# Designing a nanobody against O-acetyl-ADP-ribose deacetylase 1

The target is O-acetyl-ADP-ribose deacetylase 1 from *Amphibalanus amphitrite*.

Target sequence: MDSNVTMVSGDIFSCPSSHSMAHCISADCRLGKGIALTFKMKFGGVPEIRSQHCRPGEVAVLRRGERFIYALVTKQKYSDRPTYDTLRRSLHALKEHCVAHDVKHLAMPRIGCGLDRLSWDRVLAMIRSEFKDTSVKVEIYSL

Starting nanobody, numbered sequentially along the chain: EVQLVESGGGLVQAGGSLRLSCVASGIDLEDDLNAWYRQPPGNERDWVATILDDLTLYADSVKGRFTVSRDNAKNTLYLQMNSLEPEDTATYYCWDDDNAIWGQGTLVTVSS

Co-folded model of the target and the binder:
Amino acid sequence: MDSNVTMVSGDIFSCPSSHSMAHCISADCRLGKGIALTFKMKFGGVPEIRSQHCRPGEVAVLRRGERFIYALVTKQKYSDRPTYDTLRRSLHALKEHCVAHDVKHLAMPRIGCGLDRLSWDRVLAMIRSEFKDTSVKVEIYSL
Amino acid sequence: EVQLVESGGGLVQAGGSLRLSCVASGIDLEDDLNAWYRQPPGNERDWVATILDDLTLYADSVKGRFTVSRDNAKNTLYLQMNSLEPEDTATYYCWDDDNAIWGQGTLVTVSS
């Protein structure tokens, strides 16, 4: 069984414009610095995300041209930490939307680690498990 | 009542410059996320530049050539376009993300 999840060295925002992208947010839609701010500035859509009324464990979806920008809602407030359960449920919702809409390429950062303090090894295993039987090519970007 | 109106488009030779304006009425642009997009003939609308407070971000294809700015006193968003290329030919739209409003667009044609 070949892995459809690969690691890519580079800036996620350099991914092809036809590739869908995913990142994590809090349910209060408050964005801080770093990658979340760049998503906001490049794609906007905070009012659109808010109107979807997503709870932790769900995914908000923006359509931008031929691709989707996904916001995994993994925690209630920006200062909270996600749990593995909310991340797993958000990843499941992400995968379901990708399959239903024939998403071929999905780019994401190393979600859940760093300030969110989840173990990357466990998060990567979740991503691999969720997408293993799909045709979605998942590319995980890191510098 | 609420609208964004672009102006300043036109025909220009490659290497030339244009300054686009987007005047807002019925909303204040201050503190909003504002952006410029463009739609080349027969293509989808592409992101060009964003301004939020003092922060700016540009698409790679325009970085170093285009500058987005905002004059809050005039409630106006600007796009200064320098070193124009034929590939910059498009209808340019301004966007206010907080109110989810597009302008009507202004056509820029760059001839070689």
């Amino acid at each position: 069984m070949d892995s459809n999840v690969t690691m890519v060295s580079g800036d996620i925002f350099s991914c092809p414009s036809s590739h869908s992208m995913a990142h994590c947010i809090s349910a209060d839609c408050r964005l801080g610095k770093g990658i979340a701010l760049t998503f906001k500035m490049k794609f906007g859509g905070v009012p659109e995300i808010r109107s979807q009324h997503c709870r932790p464990g769900e995914v908000a979806v923006l359509r931008r041209g031929e691709r989707f920008i996904y916001a995994l809602v993994t925690k209630q407030k920006y200062s909270d930490r996600p749990t593995y359960d909310t991340l797993r449920r958000s990843l499941h919702a992400l995968k379901e939307h990708c399959v239903a809409h024939d998403v071929k390429h999905l780019a994401m950062p190393r979600i859940g680690c760093g300030l969110d303090r989840l173990s990357w090894d466990r998060v990567l295993a979740m991503i691999r498990s969720e997408f293993k039987d799909t045709s979605v090519k998942v590319e995980i970007y890191s510098l | 009542e609420v609208q964004l109106v672009e102006s300043g488009g036109g025909l220009v030779q490659a290497g030339g410059s244009l300054r686009l304006s987007c005047v807002a009425s019925g909303i204040d642009l201050e503190d909003d996320l504002n952006a410029w997009y463009r739609q080349p003939p027969g293509n989808e609308r592409d992101w060009v530049a964003t301004i939020l407070d003092d922060l700016t971000l540009y698409a790679d294809s325009v970085k170093g050539r285009f500058t987005v700015s905002r004059d809050n006193a005039k409630n106006t968003l600007y796009l200064q376009m320098n070193s124009l290329e034929p590939e910059d030919t498009a209808t340019y739209y301004c966007w206010d993300d907080d109110n989810a409003i597009w302008g009507q667009g202004t056509l820029v044609t760059v001839s070689s």

All structures and outcomes here are computed predictions, not measurements, and real binding may differ.

## The CDR3 edge and the end of CDR2

What happens when the starting nanobody, the initial baseline, receives A59→I in CDR2 and A100→E in CDR3?

Result: The candidate scores above the start and becomes the baseline, carrying both mutations forward. Neither alanine holds a steady contact with the target, and neither does I59. E100 reaches target P47 and packs against it, despite lying near the like charge of target E48. That new contact may explain the gain, but neither mutation is tested alone.

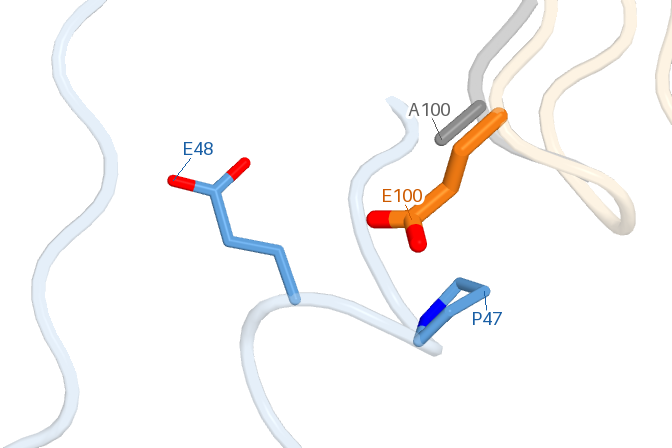
A100→E beside target P47 and E48, with the old side chain in gray, the new one in orange and target residues in blue. These views use one predicted model apiece and draw its polar contacts as dashes; the text goes by what most predictions agree on, which may be fewer bonds.

## The loops around target K40, M41 and K42

How does the baseline respond to L55→Y and L57→D, both in CDR2?

Result: The predicted loss is large. In the baseline, both leucines rest on target M41, and L57 also meets target K42. The candidate has no reliable placement on the target. A charged aspartate may be a poor neighbor for methionine, or the tyrosine may be too bulky.

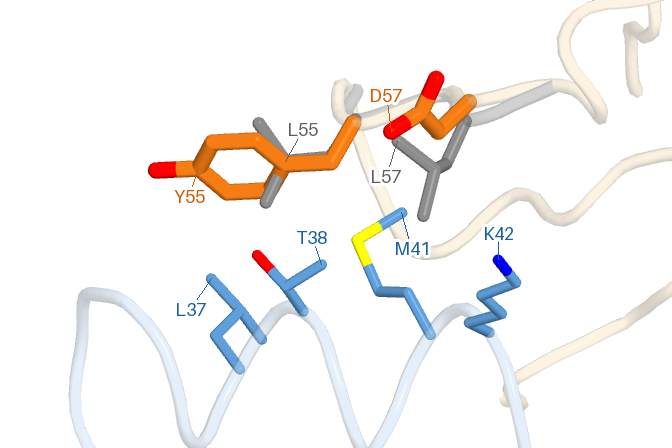
L55→Y and L57→D overlaid on the earlier pose, with target L37, T38, M41 and K42.

What follows from pairing L33→I in CDR1 with D98→S in CDR3?

Result: This candidate scores far below the baseline. Binder L33 lies against target K40, while D98 only grazes target P47; after the mutations, the binding arrangement is uncertain. Isoleucine branches closer to the backbone than leucine and may fit differently, though the serine could also be responsible.

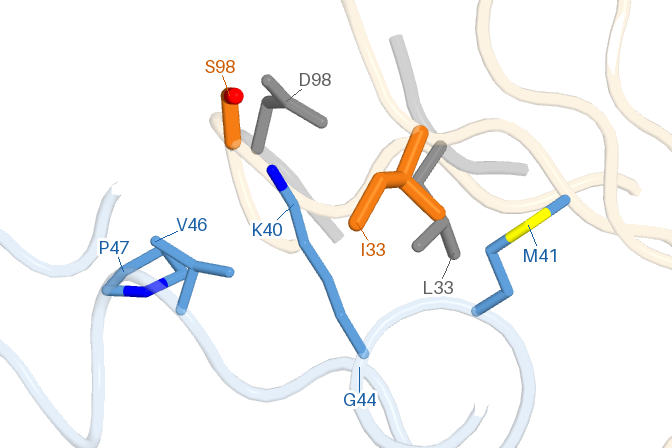
L33→I and D98→S with target K40, M41, G44, V46 and P47.

How do L55→I in CDR2 and E100→L in CDR3 fare together?

Result: The modelled interaction gets much weaker. Binder L55 covers target M41 and E100 meets target P47, but the candidate settles into no dependable position. Both replacements are hydrophobic, as those partners are, so matching that property alone appears insufficient.

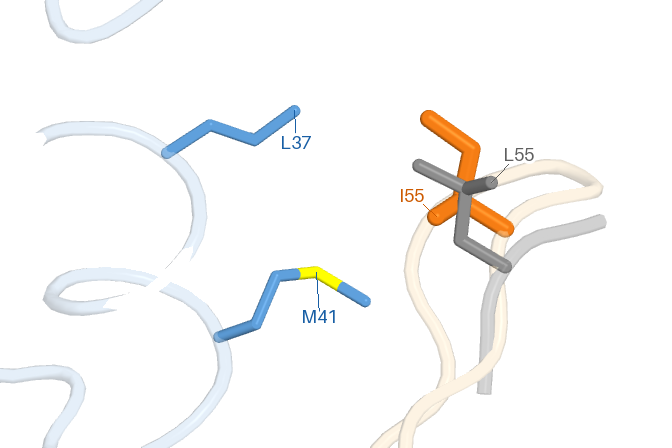
L55→I near target L37 and M41.

What is the effect of T50→I with L57→Y in CDR2?

Result: They bring a large predicted loss. Binder T50 both packs against target M41 and hydrogen-bonds to its backbone, while L57 spans target M41 and K42. Isoleucine has no hydroxyl for such a bond, and tyrosine needs more room than leucine. Either could explain why no convincing complex emerges.

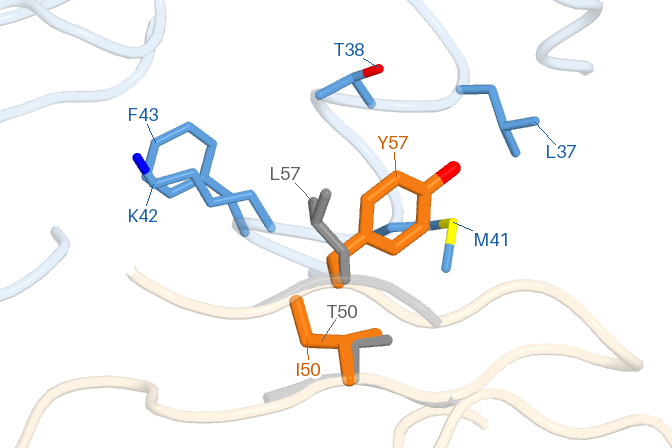
T50→I and L57→Y overlaid on the earlier pose, with target L37, T38, M41, K42 and F43.

What does L33→N do on its own in CDR1?

Result: The candidate scores far below the baseline. Leucine sits against target K40, whereas the asparagine version cannot be placed with confidence. Lysine has a long hydrocarbon stem beneath its charged tip, and a polar amide is probably a poorer partner for that stem.

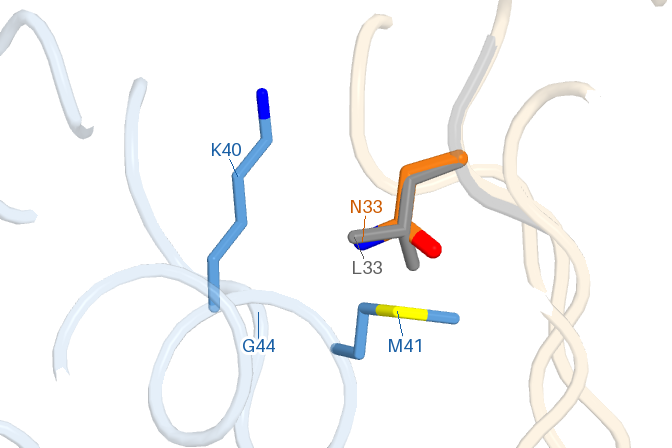
L33→N overlaid on the earlier pose, with target K40, M41 and G44.

## CDR3 and the target's G44–G45 loop

How does the single CDR3 mutation D97→Y compare with the baseline?

Result: The modelled interaction becomes much weaker. D97 nestles against target G44 and hydrogen-bonds to the backbone of target G45. With tyrosine, the nanobody docks differently, and Y97 lies against target K40 and M41 instead. Glycines leave the backbone accessible to a short polar side chain, so aspartate plausibly helps hold the original orientation.

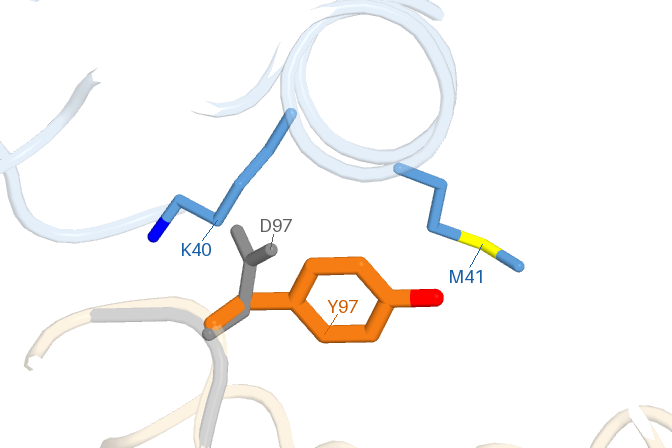
D97→Y near target K40 and M41, with the old binder overlaid on the new pose.

## CDR2 and the target helix

What happens with T50→Y in CDR2 and E100→L in CDR3?

Result: A large loss is predicted. The mutations replace the threonine bonded to the backbone of target M41 and the glutamate resting on target P47, and the resulting placement is unreliable. A tyrosine hydroxyl sits much farther out than threonine's and probably cannot make the same bond, though E100→L may contribute too.

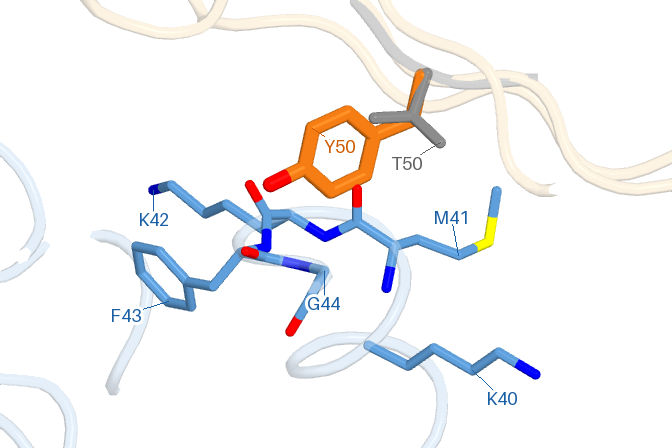
T50→Y overlaid on the earlier pose, with target K40 through G44.

Where does T56→Y in CDR2 leave the design?

Result: It scores far below the baseline. T56 only brushes target M41, yet with tyrosine there the nanobody has no well-defined position on the target. So slight a contact does not explain the size of the loss.

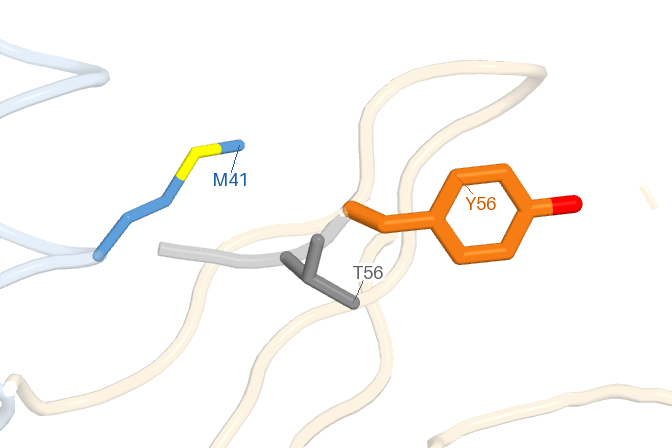
T56→Y beside target M41.

What comes of placing two serines in CDR2, through T50→S and L52→S?

Result: The modelled interaction gets weaker. S50 keeps the hydrogen bond to the backbone of target M41, and both serines still touch that residue, as their predecessors do. Elsewhere, binder L33 gains contact with the methionine while binder L55 loses it. The smaller side chains may enclose it less well, even with the bond intact.

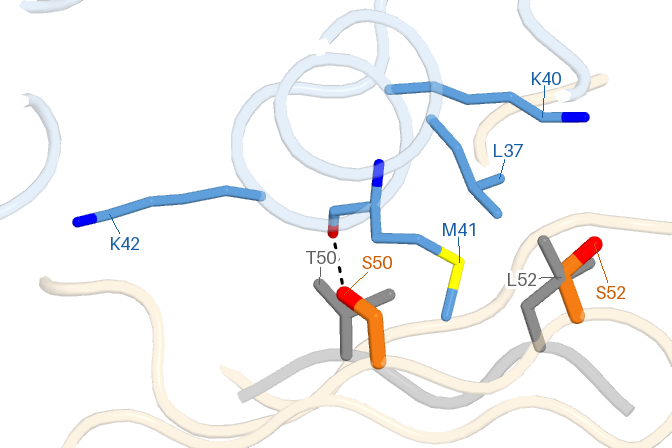
T50→S and L52→S with target L37, K40, M41 and K42.

How does CDR2 take two aromatic residues, T56→W and L57→F?

Result: The candidate scores far below the baseline. Binder T56 lies at the fringe of target M41 and L57 presses against target M41 and K42, but the new rings' contacts cannot be read reliably. Crowding is a possible cause, and the pair does not reveal which mutation matters more.

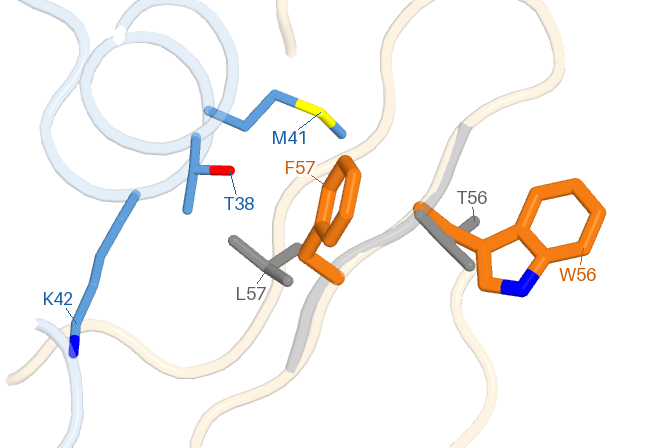
T56→W and L57→F overlaid on the earlier pose, with target T38, M41 and K42.

What if CDR2 receives only T56→D?

Result: There is a large predicted loss. Threonine's glancing contact with target M41 again offers little explanation for a complex that becomes uncertain. Since a small acid and large aromatics all fare badly here, threonine may help maintain the shape of CDR2.

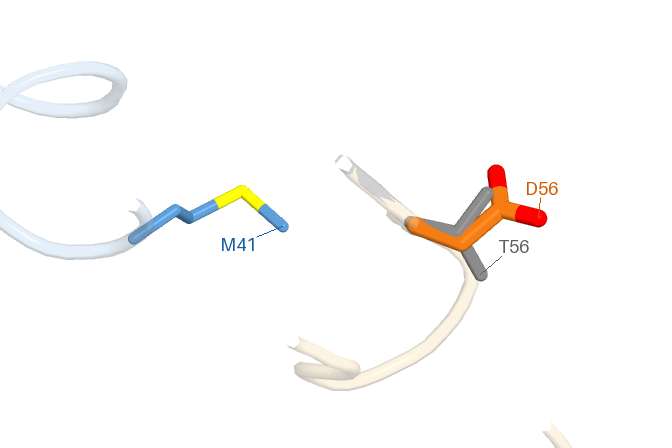
T56→D overlaid on the earlier pose, beside target M41.

What does L55→K do in CDR2?

Result: The modelled interaction gets stronger, and K55 joins I59 and E100 in the new baseline. L55 contacts target M41; lysine keeps that contact and also reaches target L37. Its long, flexible stem probably lies across both hydrophobic residues while leaving the charge exposed to water. Isoleucine and tyrosine, tried here only alongside other mutations, lack that combination of reach and flexibility.

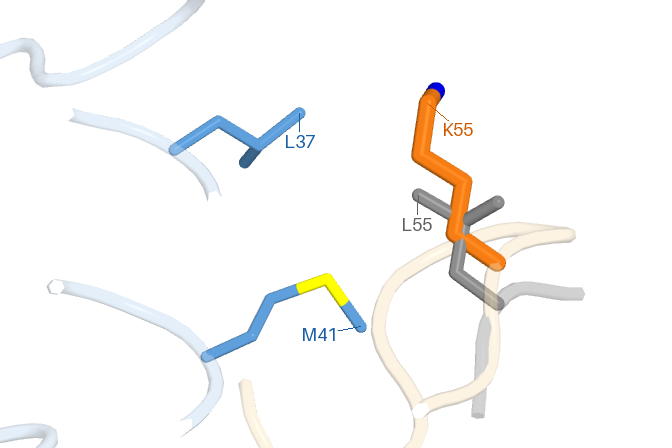
L55→K with target L37 and M41.

## The CDR3 edge and the K40–M41 patch

With K55 in place, how does E100→H in CDR3 fare?

Result: It scores far below the baseline. E100 rests on target P47, whereas histidine lies against target E48 instead. Removing an acid near another acid might look helpful, but the outcome suggests that the new contact is a poor substitute for the one with proline.

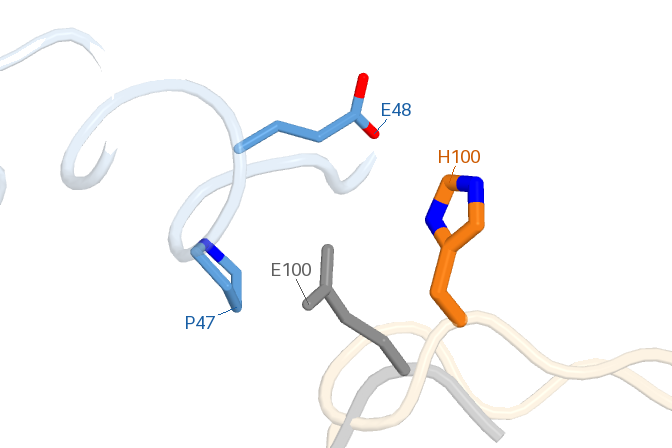
E100→H with target P47 and E48.

What is the outcome of L52→F in CDR2 with E100→V in CDR3?

Result: The pair gives a predicted loss. L52 contacts target K40 and M41, and phenylalanine keeps both while adding target L37. V100 still meets target P47, as glutamate does. These contacts do not account for the drop, and they show that touching more of the target need not improve a design.

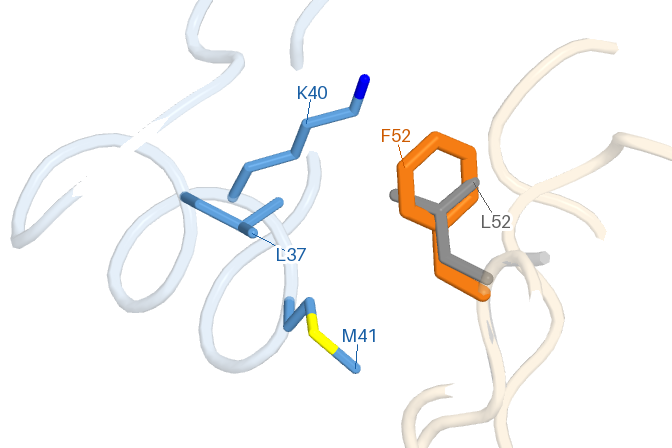
L52→F with target L37, K40 and M41.

How do the neighboring CDR3 mutations D97→E and D98→L affect the design?

Result: The modelled interaction gets much weaker. In the baseline, D97 sits against target G44 and bonds to the backbone of target G45, while D98 skims target P47. The candidate has no trustworthy orientation. Glutamate keeps the charge but may be too long for that bond, although the leucine's effect cannot be separated out.

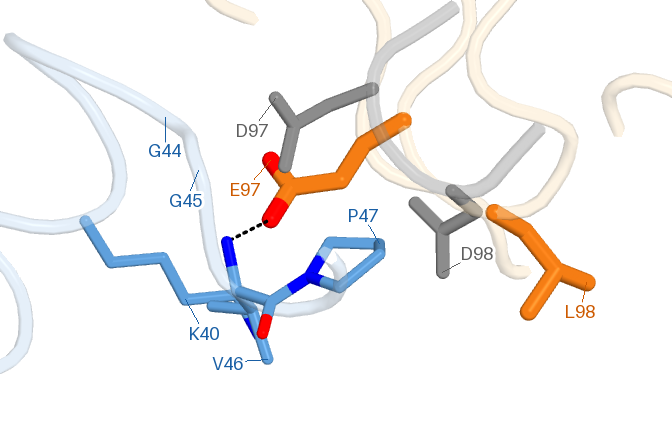
D97→E and D98→L with target K40 and G44 through P47.

What happens with L33→V in CDR1 and L52→V in CDR2?

Result: The candidate scores far below the baseline. Both leucines lean on target K40, and L52 also meets target M41; with valines, the nanobody's position is unresolved. Valine is hydrophobic but shorter, so one or both replacements may fail to reach the helix.

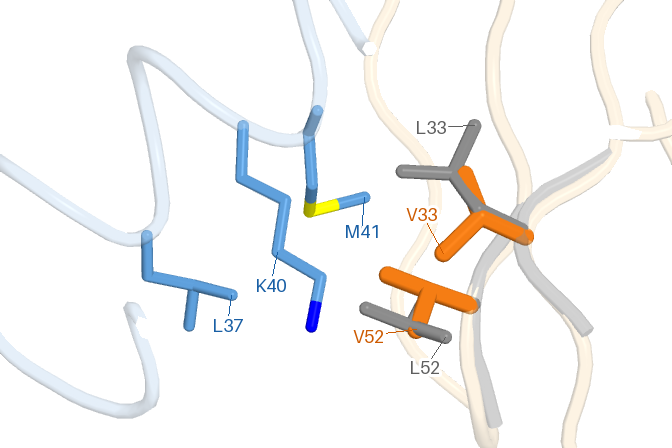
L33→V and L52→V overlaid on the earlier pose, with target L37, K40 and M41.

## The whole interface

The best design carries L55→K, A59→I and A100→E. It scores far above the starting nanobody, and its interface is predicted with moderate confidence.

Final sequence: EVQLVESGGGLVQAGGSLRLSCVASGIDLEDDLNAWYRQPPGNERDWVATILDDKTLYIDSVKGRFTVSRDNAKNTLYLQMNSLEPEDTATYYCWDDDNEIWGQGTLVTVSS

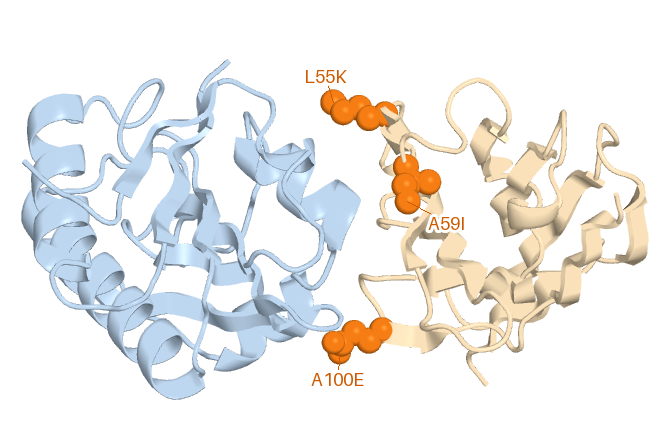
The final complex, with the target in pale blue, the binder in pale orange and side chains that differ from the start as orange spheres.

The predictions favor a binder that surrounds target M41 and its helical neighbors with aliphatic side chains. Binder L33 and L52 cover target K40, L52 and L57 meet target M41, and L57 and framework W47 lie against target K42. At binder position 55 they favor lysine, which extends the packing to target L37.

They also favor short polar residues that bond to the target's backbone: binder T50 at target M41, and binder D97 at target G45. At the edge, glutamate is the preferred residue among those tried at binder position 100, where it rests on target P47, though its benefit is not separated from that of I59.

The clearest changes to avoid in the binder are asparagine at 33, tyrosine at 97, histidine at 100, and tyrosine or aspartate in place of T56, despite its minimal contact. Paired mutations also argue, less directly, against adding aromatic bulk to CDR2 or shortening the leucines that face the target helix.